The target is methylated-DNA--protein-cysteine methyltransferase from Methanocaldococcus jannaschii.

Target sequence: MIIQIEEYFIGMIFKGNQLVRNTIPLRREEIFNFMDGEVVSNPEDEHLKVAEIILKLYFAEIDDKKVRELISYKLEVPEFTKKVLDIVKDIEFGKTLTYGDIAKKLNTSPRAVGMALKRNPLPLIIPCHRVVAKNSLGGYSYGLDKKKFILERERLNMVSFKFNKVY

Starting nanobody binder, numbered sequentially: DVQLVESGGGLVQPGGSLRLSCAASGFTFSSYYMGWFRQAPGKEREFIGSIDEDGSLTFYAVSEKGRFTISRDNSKNTLYLQMNSLRPEDTAVYYCAAWRTVDNELTEYWGQGTLVTVSS

Co-folded model of the target and the binder:
Amino acid sequence: MIIQIEEYFIGMIFKGNQLVRNTIPLRREEIFNFMDGEVVSNPEDEHLKVAEIILKLYFAEIDDKKVRELISYKLEVPEFTKKVLDIVKDIEFGKTLTYGDIAKKLNTSPRAVGMALKRNPLPLIIPCHRVVAKNSLGGYSYGLDKKKFILERERLNMVSFKFNKVY
Amino acid sequence: DVQLVESGGGLVQPGGSLRLSCAASGFTFSSYYMGWFRQAPGKEREFIGSIDEDGSLTFYAVSEKGRFTISRDNSKNTLYLQMNSLRPEDTAVYYCAAWRTVDNELTEYWGQGTLVTVSS
């Protein structure tokens, strides 16, 4: 399903009540490159709530660790990809690891880590944008302009989260 | 030595306006995120708003929606908070903060605060 909030379109796939895939918030001209479906004109409250949470993640207005406690999701990926994404979940808000840092932890190559990260079905919820190359942003399925935006918003909000516990 | 010095606090009537300033020295101002925080008597310090290094991105606490405006002038090493439609509950000590991350290490600096009193 695709839910529109203001100018943003958020794609989501559920199995029962569990989120199994989402996009980041995208403009109308972008969303159909990443997910097929119809824009739901009257979404159920539970789906609208998840879409609103994803939008808040995109603007770095909520902590991803708290979101993983609030929403029901299921990670359906190969075992190696799951190991990579489990490390990614532990990268703190506003911080980064390199592809090489993760590769060392898993005794694998940075290229294998990069390929696993491209398979992340739950961007923002599992913060693959926090994995960068040593001297560049590296890659991002939604484009480097969006990766940069998300990282900059996280750094902007790093100190405020110490004083605002509730989103 | 790093210093953040807030000014512009004082007594103001409800519905009034006030502009706070934060003068920075001892670091490269344009490399730092900046923010405003406040602490009312007997309360925990709370976030008001933040602004990125060149002033292009801002973020505000929901409670301050539309009344307060954060800005910066990097040529003067100064952060500003424009406060409009002031209420008695805005009475607090207002703090300026600066931060940046280098190699995943957060560096943060705080000012001493300026008192704002909103009362008849």

All structures and binding effects here are computed predictions, not measurements.

## Candidate 1

Binder D52, in CDR2, grazes target L156. Should D52S be considered a gain-of-binding edit?

Prediction: Yes, a slight gain, and this becomes the reference, the design that further edits build on. Serine also only grazes L156, so the contacts do not explain the gain.

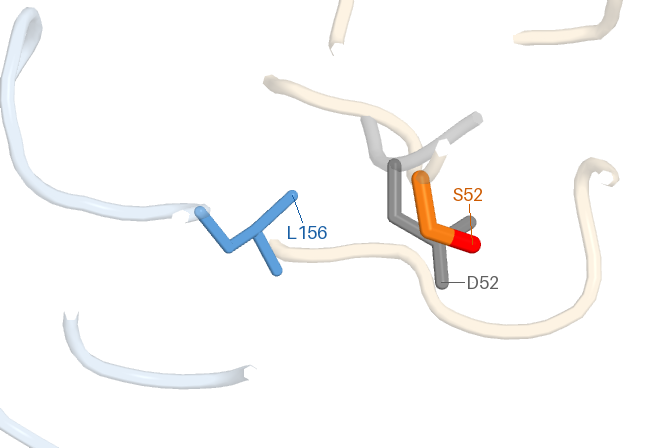
D52S beside target L156, with the old side chain gray, the new one orange and the target blue. Dashes in these pictures mark polar contacts in a single prediction; the text goes by what most predictions agree on, which may be fewer bonds.

## Candidate 2

Binder L57 rests against target E152 and L156, T101 brushes target M158, E108 forms a salt bridge with target K162, and E53 has no steady contact. Do E53S, L57S, T101V and E108D give the target a stronger partner?

Prediction: No, an equivalent one, so the reference stays. V101 packs against M158 and D108 keeps the bridge, but S57 only skims L156. Gains and losses may cancel.

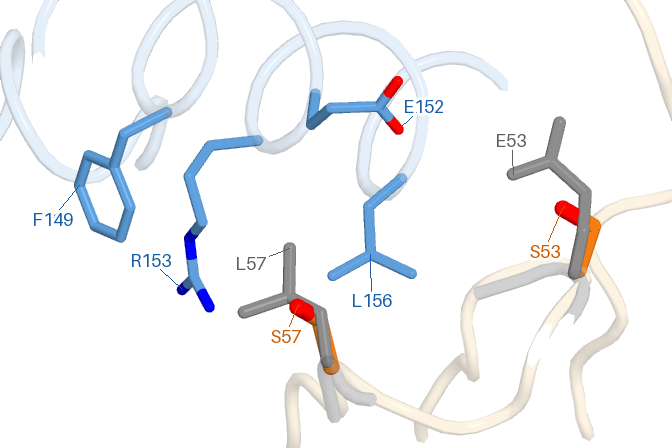
L57S and E53S with target F149, E152, R153 and L156.

## Candidate 3

Binder F59, in CDR2, lies against target E61, R153, L156 and N157. Is the F59S variant a stronger binder than the reference?

Prediction: Yes, stronger, and it becomes the reference. Serine still touches L156 and hydrogen-bonds to N157, suggesting that this largely polar patch prefers a small polar group to a ring.

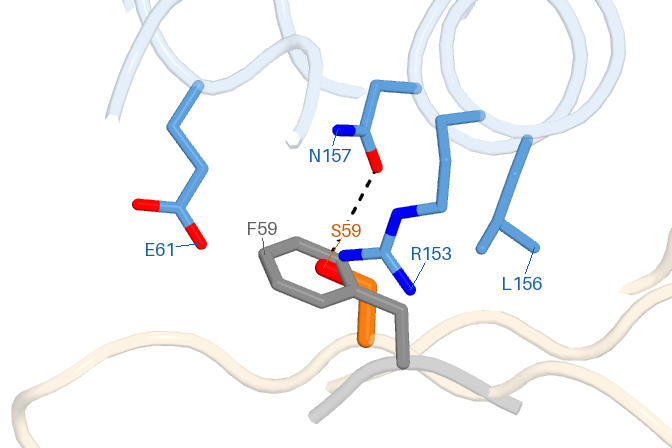
F59S with target E61, R153, L156 and N157.

## Candidate 4

Binder N104, in CDR3, touches target K95 and hydrogen-bonds to the backbone of target T96. What is the expected effect of N104E?

Prediction: Diminished binding, so N104 stays. Glutamate keeps the backbone bond and adds bonding and packing with T96, but leaves K95. The longer, charged chain may fit this loop less well.

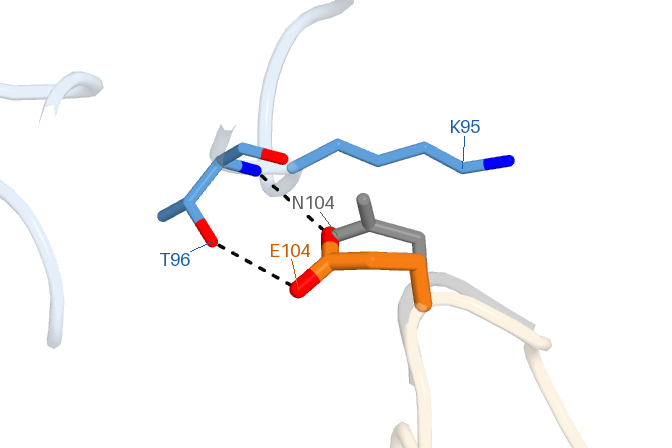
N104E with target K95 and T96.

## Candidate 5

Binder L106 packs against target M158, which T101 brushes. Binder L57 now only skims target E152 and L156, and D54 has no stable partner. Should D54S, L57S, T101V and L106F leave binding intact, or change it?

Prediction: Change it, slightly for the better, and all four enter the reference. F106 covers target M158, V159 and K162, V101 meets target R155 and M158, and S57 meets E152. Binder Y33 and S59 gain hydrogen bonds to target E152 and R153, respectively. Broader nonpolar coverage of the helix may help, though no edit is isolated.

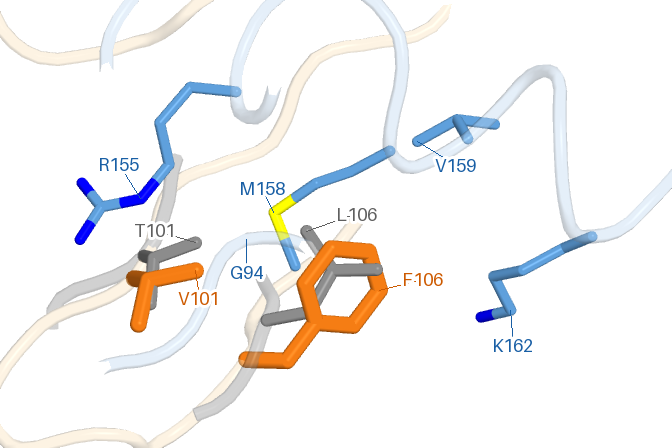
L106F and T101V with target R155, M158, V159 and K162.

## Candidate 6

Binder S59 hydrogen-bonds to target R153 and N157, E108 pairs with target K162, S52 grazes target E152 and L156, and G55 makes no lasting contact. With S52G, G55S, S59F and E108A, does the nanobody bind better or worse than the reference?

Prediction: Far worse, and the reference stands. F59 trades hydrogen bonds for packing, while A108 touches target F163 but cannot form a salt bridge. Either polar loss could contribute.

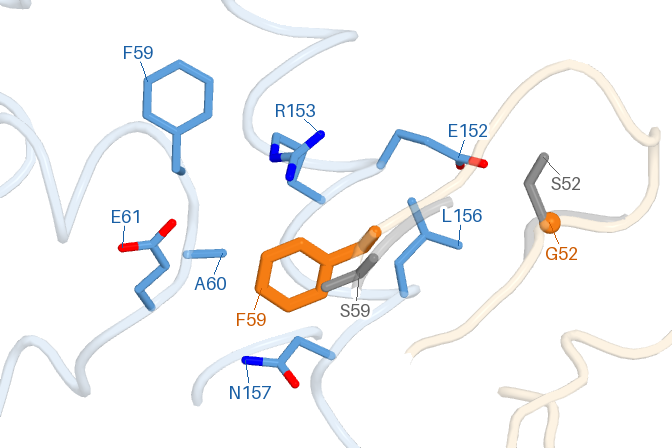
S59F and S52G with target E61, E152, R153, L156 and N157.

## Candidate 7

Binder S50 and N104 hydrogen-bond to the target backbone at L156 and T96, respectively. Binder V101 and F106 together cover target R155, M158, V159 and K162. Do S50M, V101W, N104D and F106I make a gain-of-binding variant?

Prediction: No, it loses binding heavily and is dropped. M50 and W101 both reach V159, but I106 retains only M158, and the backbone bonds from positions 50 and 104 vanish. The added bulk apparently cannot compensate.

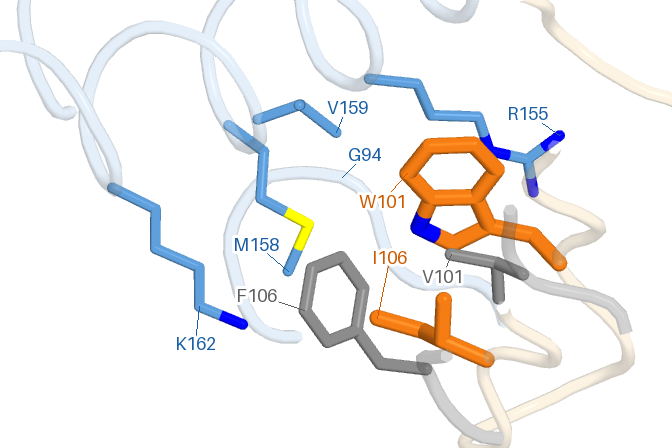
V101W and F106I with target R155, M158, V159 and K162.

## Candidate 8

Binder W99 hydrogen-bonds to the backbone of target R155 and leans on target V159. Binder S59 bonds to target R153 and N157, V101 covers target R155 and M158, and S56 lacks steady contact. Do S56N, S59Y, W99V and V101N give the target a stronger partner?

Prediction: No, a far weaker one, and none is kept. The binder cannot be placed reliably, so new contacts are unknown. Disturbing several helix contacts at once is a plausible cause.

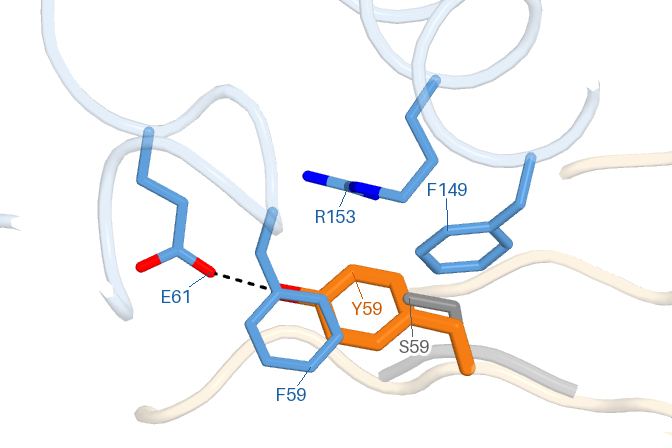
S59Y, with the old binder overlaid on the new pose, near target E61, F149 and R153.

## Candidate 9

Binder S59 touches target L156 while hydrogen-bonding to target R153 and N157. Does S59F alone make a stronger binder than the reference?

Prediction: No, a much weaker one, so serine stays. The ring contacts R153 and N157 without hydrogen bonds, and binder Y33 loses target E152. This supports the polar preference inferred from candidate 3.

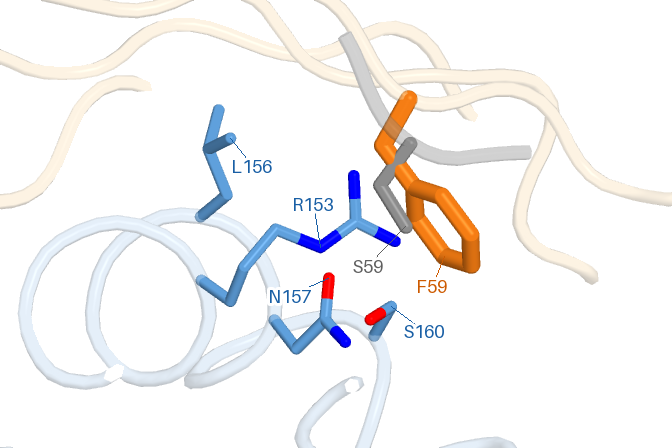
S59F with target R153, L156, N157 and S160.

## Candidate 10

Binder S57 touches target E152, N104 holds target K95 and T96, E108 pairs with target K162, and D103 has no consistent partner. What effect is expected from S57T, D103S, N104D and E108A?

Prediction: Greatly diminished binding, leaving the reference unchanged. No dependable pose emerges. N104D and E108A each appear in an earlier large loss, which makes them suspects, but neither is tested alone.

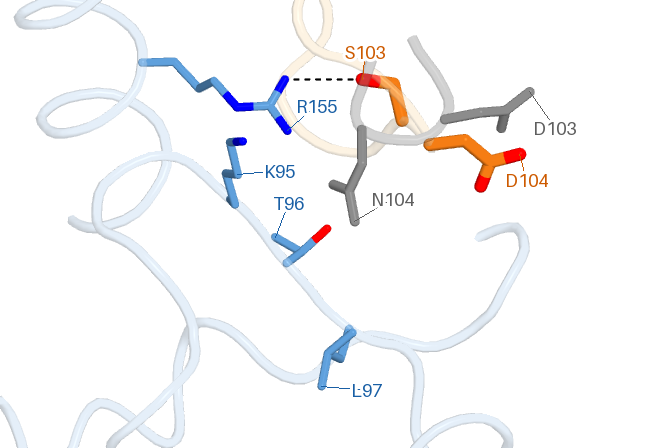
N104D and D103S with target K95, T96, L97 and R155.

## Candidate 11

Binder E108, in CDR3, forms a salt bridge with target K162. Should E108D leave binding intact, or change it?

Prediction: Change it, slightly for the worse, so glutamate stays. The bridge survives, while target E152 exchanges its contacts with binder Y33 for a hydrogen bond to binder S52. The shorter acid may shift how the binder sits.

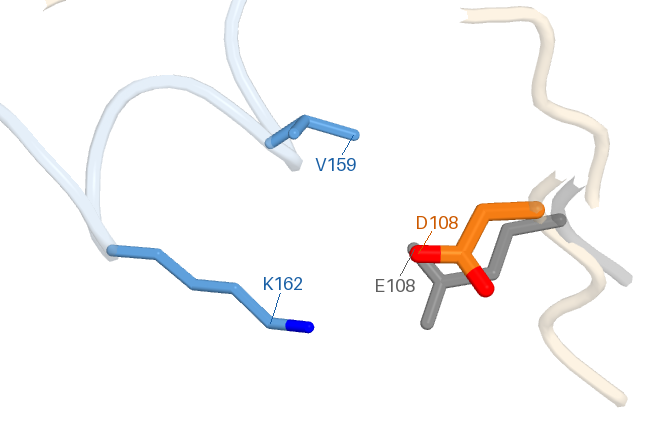
E108D with target V159 and K162.

## Candidate 12

Binder Y33 hydrogen-bonds to target E152, and S59 to target R153 and N157. Binder I51 grazes target L156, and V101 covers target R155 and M158. Does the variant with Y33W, I51M, S59D and V101D bind the target more or less tightly than the reference?

Prediction: Much less tightly, and the edits are discarded. Without a trustworthy pose, contacts cannot explain the drop, though burying new charges could be costly.

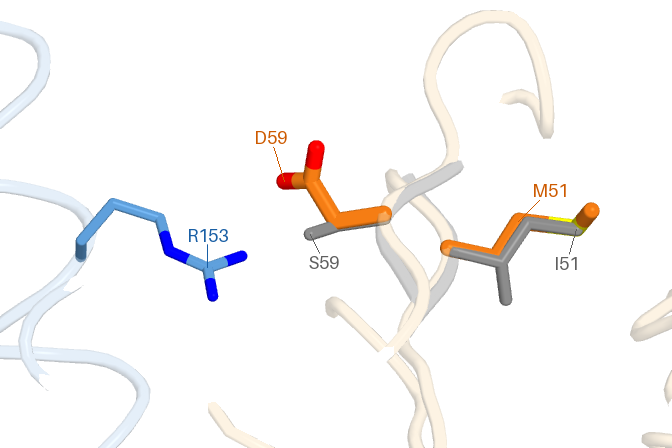
S59D and I51M, with the old binder overlaid on the new pose, near target R153.

## Candidate 13

Binder S50, in CDR2, sits against target L156 and hydrogen-bonds to its backbone. Is S50Y a gain-of-binding edit?

Prediction: No, binding falls sharply, and S50 stays. The model finds no convincing placement. Tyrosine probably needs more room than this close approach to the helix allows.

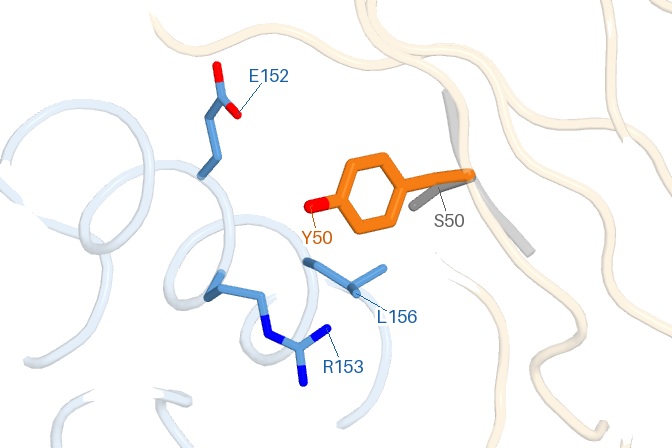
S50Y, with the old binder overlaid on the new pose, near target E152, R153 and L156.

## Candidate 14

Binder Y33, in CDR1, lies against target E152, R155 and L156 and hydrogen-bonds to E152. Does Y33W give the target a stronger partner?

Prediction: No, a far weaker one, so tyrosine remains. Tryptophan keeps R155 and L156 but loses E152, as does binder S57, and binder S59 loses its bond to target R153. The tyrosine hydroxyl likely supports this polar network.

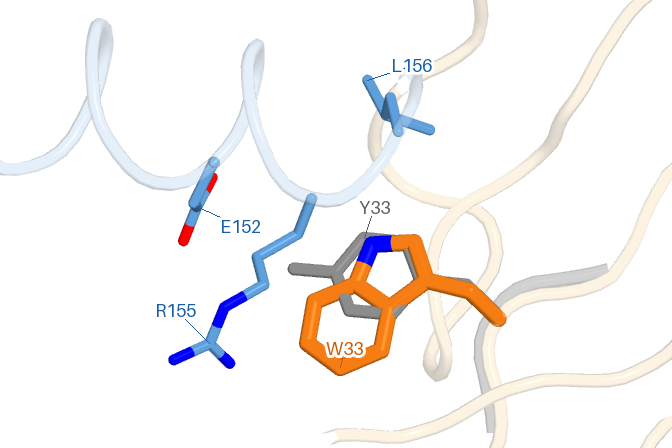
Y33W with target E152, R155 and L156.

## Candidate 15

Binder Y33 and S57 meet target E152, W99 holds target R155 and V159, and F106 covers target M158, V159 and K162. Do Y33I, S57I, W99L and F106A make a stronger binder than the reference?

Prediction: No, a much weaker one, and the reference stands. The pose is too uncertain to assign contacts, but removing these aromatic rings plausibly strips away much of the helix packing.

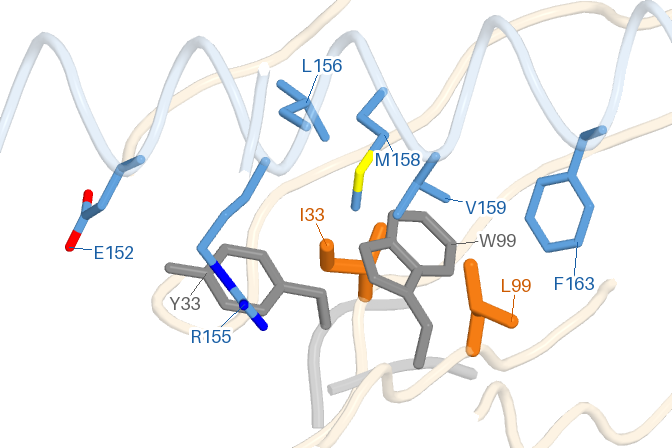
Y33I and W99L with target E152, R155, L156, M158, V159 and F163.

## What the target wants

The best design is candidate 5, carrying D52S, D54S, L57S, F59S, T101V and L106F. It is predicted to bind far better than the start, with a confidently modelled interface.

Final sequence: DVQLVESGGGLVQPGGSLRLSCAASGFTFSSYYMGWFRQAPGKEREFIGSISESGSSTSYAVSEKGRFTISRDNSKNTLYLQMNSLRPEDTAVYYCAAWRVVDNEFTEYWGQGTLVTVSS

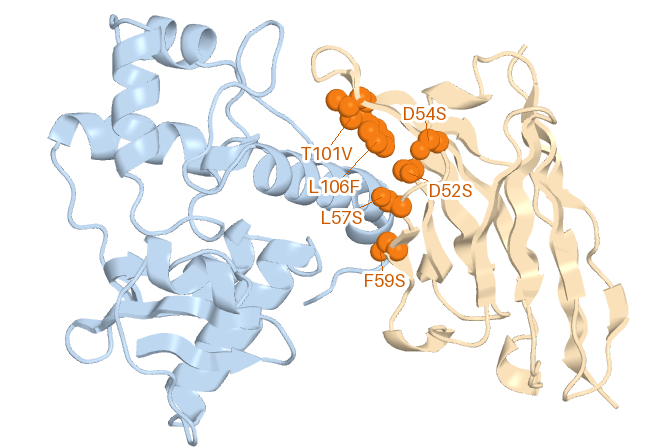
The final complex, with the target pale blue, the binder pale orange and the changed side chains as orange spheres.

The predictions favor a binder that matches the changing chemistry along the target's helical stretch from E152 to F163. Around target E152, R153, L156 and N157, they favor hydrogen-bonding side chains: tyrosine at binder position 33 and small serines at 50 and 59. Over target M158, V159 and F163, they favor nonpolar packing from binder W99, V101 and F106, backed by framework F37 and W110. At the edges, binder N104 holds the target's K95–T96 loop, and binder E108 pairs with target K162.

Single edits argue against large rings at binder positions 50 and 59, tryptophan at 33, glutamate at 104 and, mildly, aspartate at 108. Combined edits suggest, less firmly, avoiding removal of the rings at 99 and 106 or the charge at 108.